Designing a minibinder against a DUF2577 family protein

The target is a DUF2577 family protein from Eubacteriales.

Target sequence: MTSGGNGAGSPESVKQLIQQMMSSPDGAVIEAKVIGVGPLKVQATNDAKLILNAASLVVPRHLTDYTTTATFTLGKGSINAVTEGDGRHNHTGGTHGGHVGGDGSHEHGPDGEHNHHLVTYTLTGGTITVFNALRVGDVVYLLPYNGGKQYYILDRRG

Starting binder: SPDFKKALVGAEVELIVDGKPYKFKDLGLVLTADNDKRKLIIEIVKDNKEFEDILASVYKDKAPISIRITKKNGNTMIGPLTLTLNN

Co-folded model of the target and the binder:
């Protein structure tokens, strides 16, 4: 039996665990259907009289709506944007020696300024909100404990 | 800690700009994850003028921007994000 429970959360790992537990002499894992939320209520698939309300259920965090944080990065990329500048340079009375870029209708630049100015953006921040709460119609697997008074929800069927 | 890579498998990823969704694939974008560093990365896999225009407009108008990851069982929202122009 893998004790890590960290098989990247793959469905095969969870499925294997459930199958192993179901082959136990105790037969502890129960399949159930979510029949209500707010409050949570489930009904065992093979026993319609077994209806469990929120007080009898333990919901793991990953089957709820929860918030978390992460570092967020825009990967390397540049966005080519043309700065439509007034690179045009008009000089009245200036010299035409080419060095000044004469002002007498001589233009210095918007044509050269049609080359794109590379603009880099950074995206940062953010709260990660995961909306993964159980919904009516979901099928879940339950593990009874505390003498059958409480049931831990292992996961939802994928 | 969250498994960001798992969250992305089979997911539809959208950029939400001022409430309007844009599919990452239509913008030349892919969202990837590094679980060990708790990092999410937007990769630009193809130049896309619409994405460039969106970023310029978001910056100019300070429009709200976020990311939505949608799967069969639920979705994940990342935001609000802050867009900063690097000089």
């Amino acid at each position: 039996m893998t004790s890590g429970g960290n098989g990247a959360g793959s469905p095969e790992s969870v499925k294997q665990l459930i199958q192993q537990m179901m082959s136990s002499p105790d037969g502890a894992v129960i399949e159930a259907k979510v029949i209500g939320v707010g409050p949570l209520k489930v009904q065992a698939t093979n026993d319609a009289k077994l209806i469990l309300n929120a007080a009898s259920l333990v919901v793991p965090r990953h089957l709820t709506d929860y918030t978390t944080t992460a570092t967020f990065t825009l990967g390397k990329g540049s966005i080519n944007a043309v700065t439509e500048g007034d690179g045009r340079h008009n000089h009245t009375g200036g010299t035409h020696g080419g060095h000044v870029g004469g002002d007498g209708s001589h233009e210095h630049g918007p044509d050269g300024e049609h080359n794109h100015h590379l603009v880099t953006y950074t995206l940062t921040g953010g709260t990660i909100t995961v909306f993964n709460a159980l919904r009516v119609g979901d099928v879940v697997y339950l593990l009874p404990y505390n003498g059958g008074k409480q049931y831990y929800i292992l996961d939802r069927r994928g | 800690s969250p498994d960001f890579k798992k969250a992305l498998v089979g997911a539809e990823v959208e950029l939400i700009v001022d409430g309007k969704p844009y599919k990452f694939k239509d913008l030349g974008l892919v969202l990837t994850a590094d679980n060990d560093k708790r990092k999410l990365i937007i990769e630009i896999v193809k130049d896309n003028k619409e994405f460039e225009d969106i970023l310029a407009s978001v910056y100019k108008d300070k429009a709200p921007i976020s990311i939505r990851i949608t799967k069969k069982n639920g979705n994940t929202m990342i935001g609000p994000l802050t867009l900063t122009l690097n000089n």

Every structure and outcome here comes from computer prediction, and none from laboratory measurement.

Round 1. What comes of swapping binder arginine 38 to asparagine, leucine 40 to phenylalanine, tyrosine 59 to valine and asparagine 75 to tyrosine?

Result: The variant scores above the starting design and becomes the parent. On the binder's fourth strand, Leu40 packed against target Phe72; the larger Phe40 also reaches Ala70 and Ile128, plausibly filling out a hydrophobic patch. Nearby Asn38 gives up a hydrogen bond to target Thr68 but touches Ala70. Val59, in the second helix, gains target Tyr121, while Tyr75 keeps the sixth strand's contacts with target Phe131. No single swap can claim the gain.

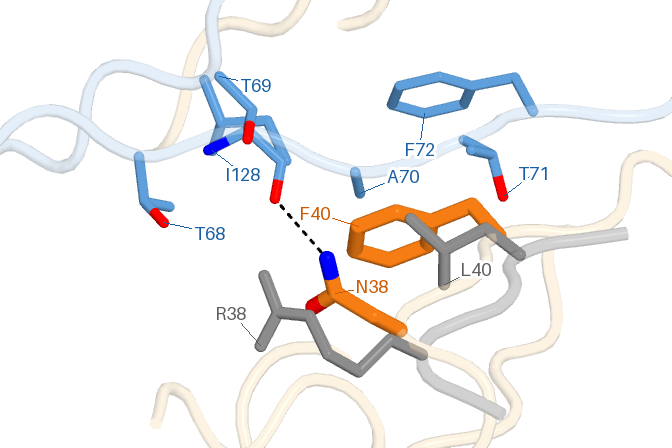
Leucine 40 to phenylalanine and arginine 38 to asparagine, with old side chains gray, new ones orange, and target residues including Ala70, Phe72 and Ile128 blue. The close-ups each come from a single predicted structure, whose polar contacts are dashed; the text goes by what most predictions agree on, which may be fewer bonds.

Round 2. How does the binder take two loop swaps, lysine 37 to serine and leucine 81 to asparagine?

Result: Predicted affinity falls sharply, and no reliable binding arrangement emerges. Lys37 only grazed target Thr71, whereas Leu81 rested on target Phe72 and Gly126. A polar amide may suit that greasy spot poorly, though the swaps are not separated.

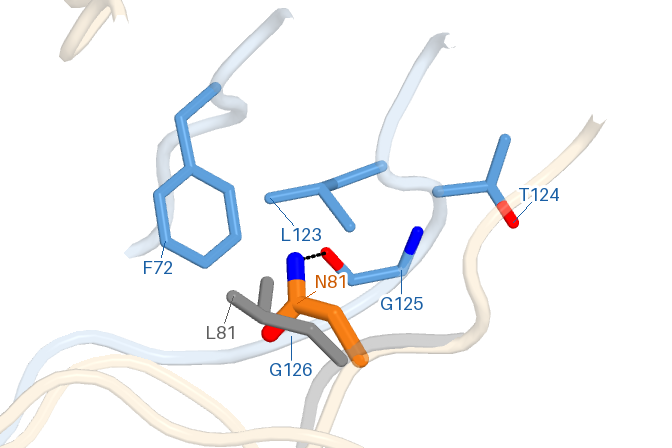
Leucine 81 to asparagine near target Phe72, Leu123 and Gly126.

Round 3. What about binder leucine 83 to glycine alone?

Result: This scores far below the parent, with no dependable placement on the target. Leu83, in the seventh strand, lay against target Tyr121 and Leu123. Glycine removes that hydrophobic side chain and probably loosens the strand too.

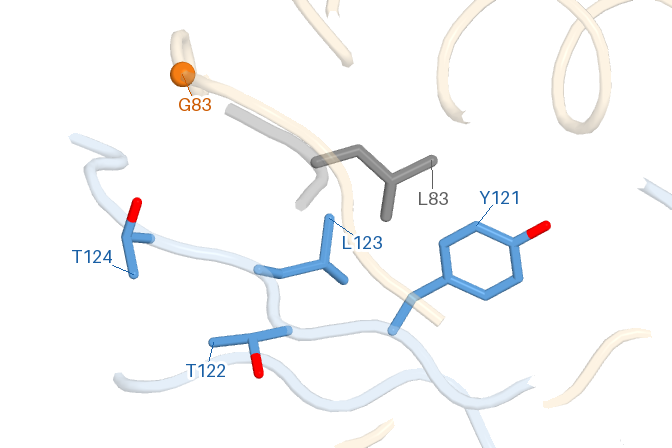
Leucine 83 to glycine, laid onto the parent's pose, by target Tyr121 and Leu123.

Round 4. What follows from binder asparagine 38 to glycine, glutamate 52 to glutamine, leucine 81 to glutamate and asparagine 86 to glutamate?

Result: The set is predicted to destabilize the complex severely, leaving its geometry uncertain. In the parent, Asn38 hydrogen-bonds to target Thr69 and Thr71, and Asn86, near the binder's tail, to target Thr120 and Thr122. Glu52, in the second helix, has no lasting contact. A charge replacing Leu81 beside target Phe72 is one suspect among several.

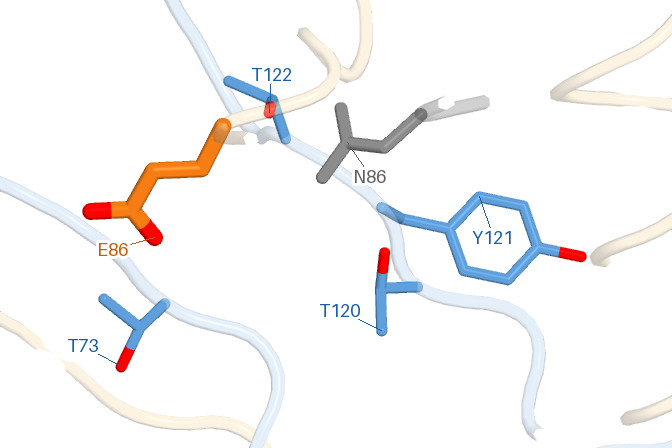
Asparagine 86 to glutamate, laid onto the parent's pose, by target Thr120, Tyr121 and Thr122.

Round 5. Where do binder phenylalanine 4 to leucine, lysine 39 to leucine, glutamate 52 to arginine and methionine 77 to phenylalanine lead?

Result: The variant scores far below the parent and cannot be docked with confidence. Phe4, in the first helix, covered target Ala70 and Ile128, which a smaller leucine might struggle to do. Lys39 leaned on target Thr73, and Met77, in the sixth strand, paired its backbone with target Thr129. The cause remains unresolved.

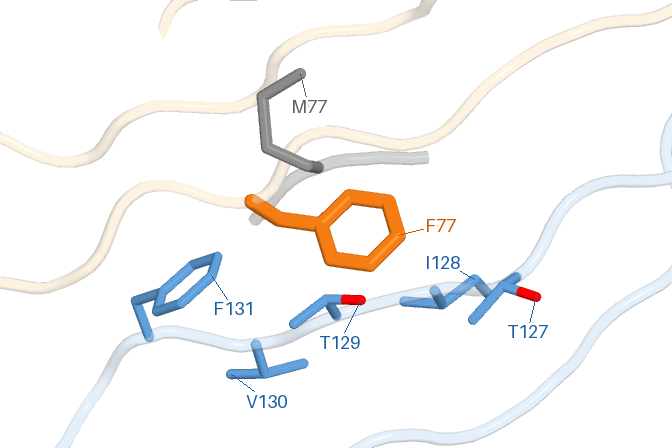
Methionine 77 to phenylalanine, laid onto the parent's pose, by target Ile128, Thr129 and Val130.

Round 6. What does binder phenylalanine 40 to threonine do?

Result: Predicted affinity falls. Thr40 still meets target Phe72 and Thr73, but loses Ala70, Ile128 and the backbone bond to Thr71. Binder Phe4 also leaves Ala70 and Ile128, suggesting that the ring at 40 supports a shared cluster that threonine is too small to hold.

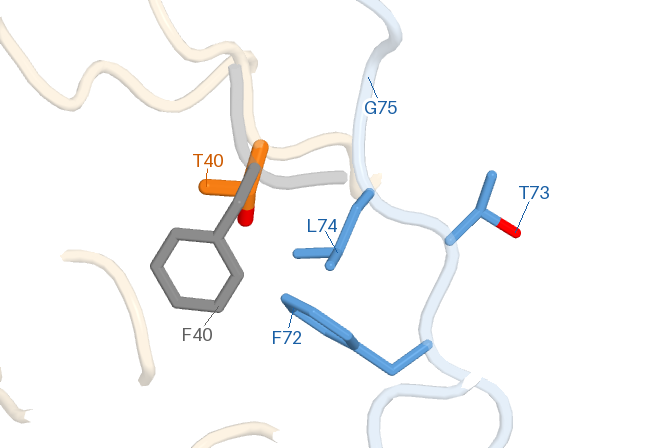
Phenylalanine 40 to threonine, with the parent laid onto the new pose, by target Phe72 and Thr73.

Round 7. How do binder lysine 6 to glutamate, glutamate 43 to threonine, glutamate 52 to methionine and leucine 81 to valine fare?

Result: Together they are predicted to destabilize the complex greatly, and no trustworthy pose is found. Lys6, in the first helix, formed a salt bridge with target Asp155, which glutamate would be expected to repel. Glu43 only brushed target Gly75. Valine may be too short to replace Leu81 against target Phe72, but no swap is isolated.

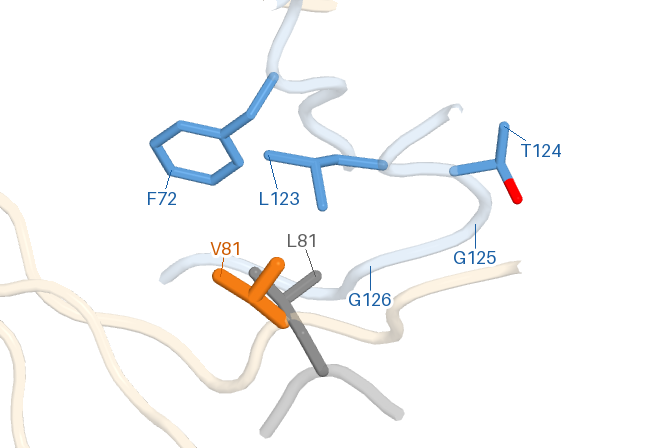
Leucine 81 to valine near target Phe72, Leu123 and Gly126.

Round 8. What happens with binder lysine 72 to threonine and asparagine 86 to methionine?

Result: The pair scores below the parent. In its loop, Thr72 turns a glancing contact with target Arg135 into a backbone hydrogen bond. Met86 keeps its backbone pairing with target Thr120, but loses the other hydrogen bonds to Thr120 and Thr122 and the packing on Tyr121. Those hydroxyl-bearing threonines may prefer an amide partner.

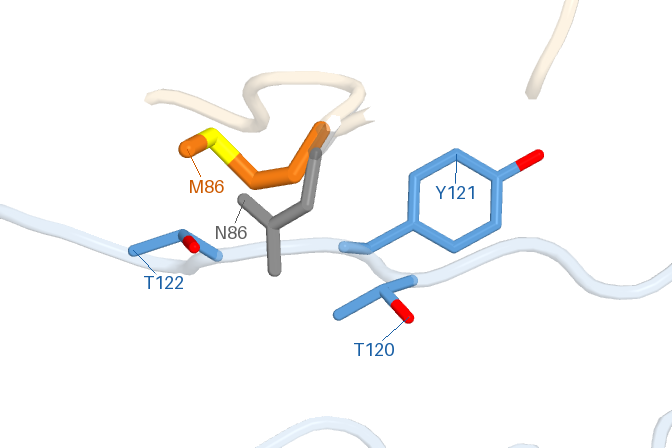
Asparagine 86 to methionine beside target Thr120, Tyr121 and Thr122.

Round 9. And binder asparagine 38 to leucine with methionine 77 to histidine?

Result: Predicted affinity drops. Leu38 retains the backbone pairing with target Thr71 but loses Ala70 and the hydrogen bond to Thr69, which its nonpolar side chain cannot supply. His77 pairs with target Thr129 as methionine did. The visible losses are at 38, although either swap could contribute.

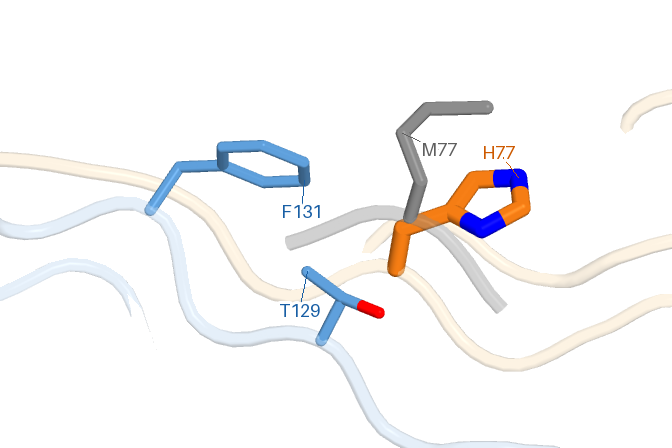
Methionine 77 to histidine beside target Thr129 and Phe131.

Round 10. What is the effect of binder leucine 85 to lysine?

Result: The swap is predicted to stabilize the complex, and this variant becomes the parent. Lys85, in the seventh strand, lies against target Val119 and Tyr121 just as leucine did. Its hydrocarbon stem may preserve the packing while its charged tip reaches water. Elsewhere, binder Ile42 gains target Leu123 and binder Phe51 gains target Ile79, but other contacts disappear, so the explanation is incomplete.

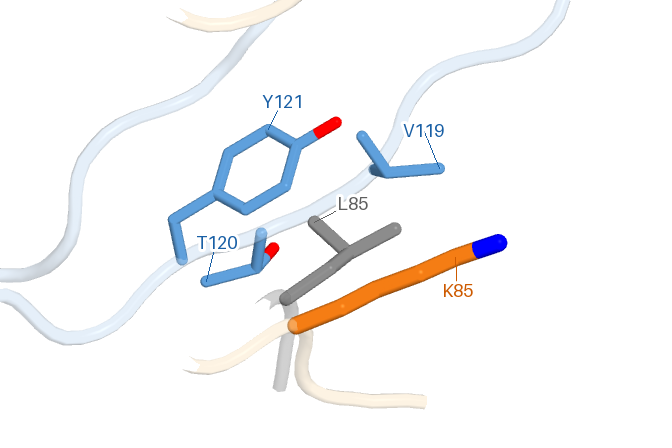
Leucine 85 to lysine beside target Val119 and Tyr121.

Round 11. How does binder leucine 55 to proline compare?

Result: It scores about level with the parent, which stays. Leu55, in the second helix, touched target Ile79; Pro55 has no persistent contact. Proline usually strains helices, so the tolerance is unexpected and suggests this contact contributes little.

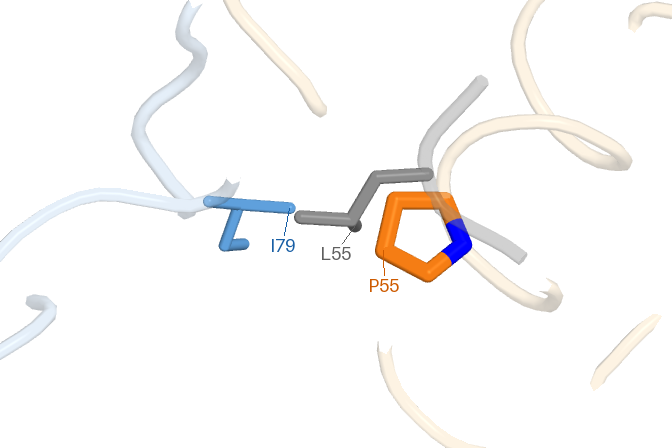
Leucine 55 to proline near target Ile79.

Round 12. What comes of binder phenylalanine 40 to arginine, alanine 56 to arginine, valine 59 to alanine and lysine 85 to methionine?

Result: Predicted affinity falls steeply, and the binder shifts position. Arg40 only skims target Thr71, Phe72 and Thr73, losing the ring's packing and the backbone bonds. In the second helix, Arg56 grazes target Ile79 and Ala59 lets go of target Tyr121. Met85 keeps lysine's contacts. Charge in the hydrophobic patch at 40 is a plausible but unproven cause.

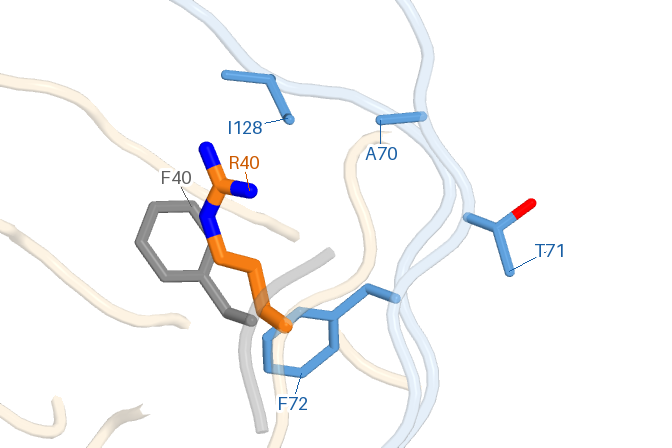
Phenylalanine 40 to arginine near target Ala70, Phe72 and Ile128.

Round 13. What about binder phenylalanine 40 to histidine?

Result: Predicted affinity is essentially unchanged, and the parent is kept. His40 loses target Ala70 and Ile128 but holds Phe72 and both backbone pairings, while binder Phe4 and Leu31 gain contact with Phe72. Set against threonine, this suggests that a flat ring suits the position even when somewhat polar.

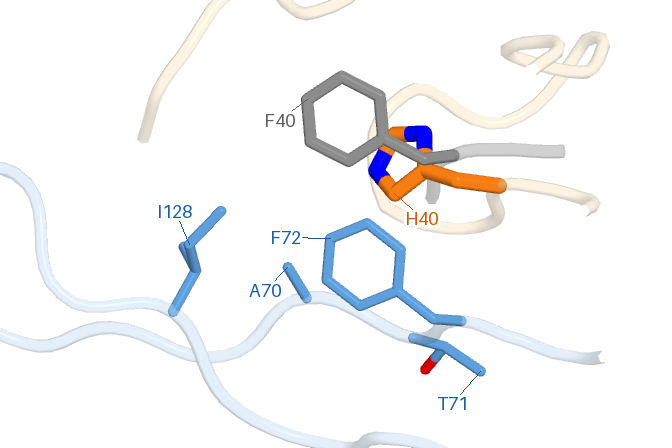
Phenylalanine 40 to histidine near target Ala70, Phe72 and Ile128.

Round 14. How do binder phenylalanine 4 to histidine and methionine 77 to phenylalanine play out?

Result: The variant scores far below the parent, in a shifted pose. His4 loses the hold on target Ala70, while Phe77 touches target Ile128 and Val130 as Met77 does in this parent. Binder Asn38 loses its pairing with target Thr71, and the fourth strand makes new contacts at Thr68 and Thr69. Weaker packing at 4 or extra bulk at 77 could be responsible.

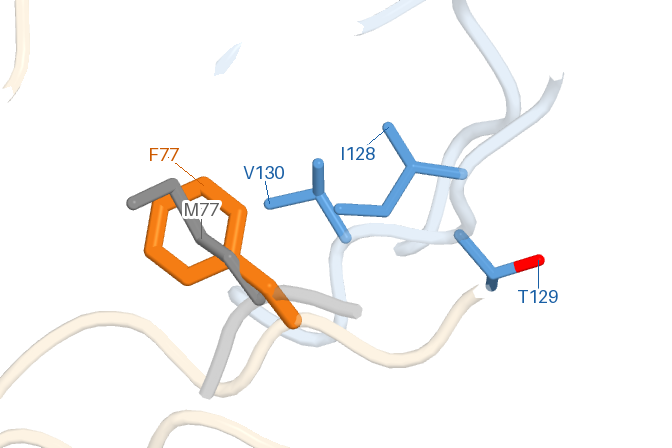
Methionine 77 to phenylalanine beside target Ile128, Thr129 and Val130.

Round 15. What follows from binder isoleucine 41 to threonine and tyrosine 75 to glutamine?

Result: Predicted affinity rises, making this the new parent. Position 41, in the fourth strand, hardly meets the target either way. Tyr75 packed against target Asn132; Gln75 keeps that, adds Arg135, and hydrogen-bonds to Arg156 and the backbone of Ala133. A flexible amide seems well matched to this polar loop region, though the two swaps were only tested together.

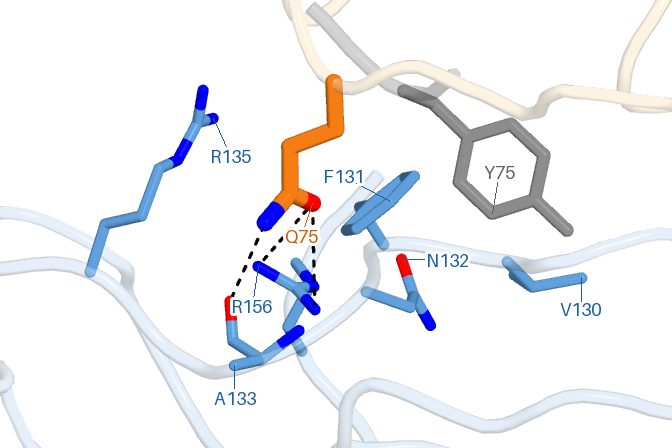
Tyrosine 75 to glutamine among target Asn132, Ala133, Arg135 and Arg156.

Round 16. What does binder isoleucine 78 to valine change?

Result: The variant scores about the same as the parent and is not carried forward. Both residues pair the sixth strand with target Thr129 and rest on target Phe131, so isoleucine's extra carbon appears dispensable.

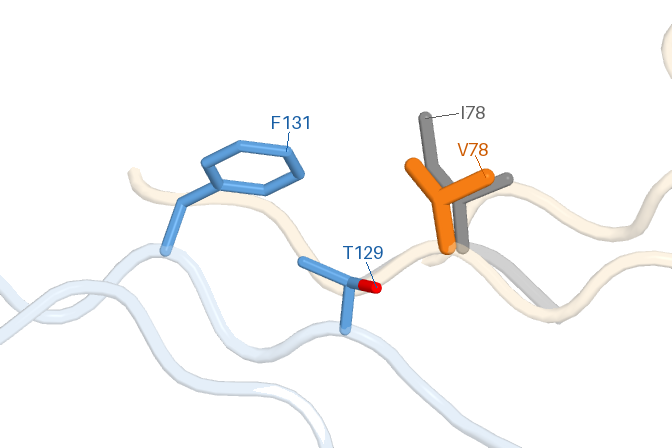
Isoleucine 78 to valine beside target Thr129 and Phe131.

The best design is the one from round 15, which scores far above the start and has a confidently predicted interface. It carries Asn38, Phe40, Thr41, Val59, Gln75 and Lys85.

Final binder: SPDFKKALVGAEVELIVDGKPYKFKDLGLVLTADNDKNKFTIEIVKDNKEFEDILASVVKDKAPISIRITKKNGQTMIGPLTLTKNN

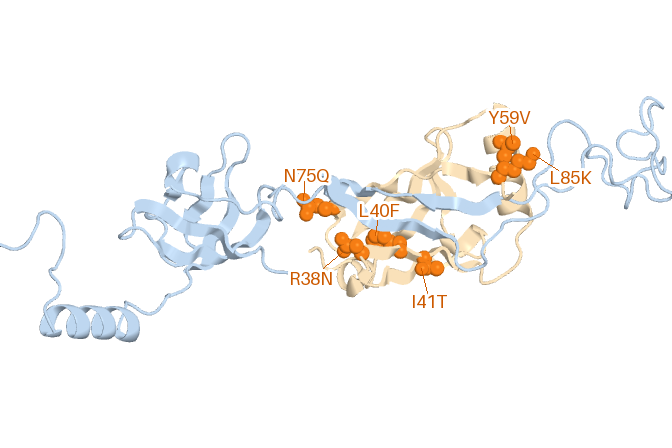
The whole final complex, with the target pale blue, the binder pale orange and side chains that differ from the start as orange spheres.

The predictions favor a binder that pairs backbones with the target's strands: binder 38 to 42 along target Thr71 to Gly75, 76 to 78 along Thr129 to Phe131, and 82 to 86 along Thr120 to Thr124. Among the side chains, they favor a ring at binder 40 against target Phe72 and leucine at 83 against target Tyr121 and Leu123. Binder Phe4, Met77 and Leu81 also look worth keeping, though they were only changed alongside other positions.

At the edges, the models favor lysine at binder 85 and, less certainly, amides at 38, 75 and 86. Positions 55 and 78 tolerate the swaps tried. The predictions argue against glycine at 83 and threonine at 40 and, more tentatively, against putting charge into the hydrophobic patch around target Phe72.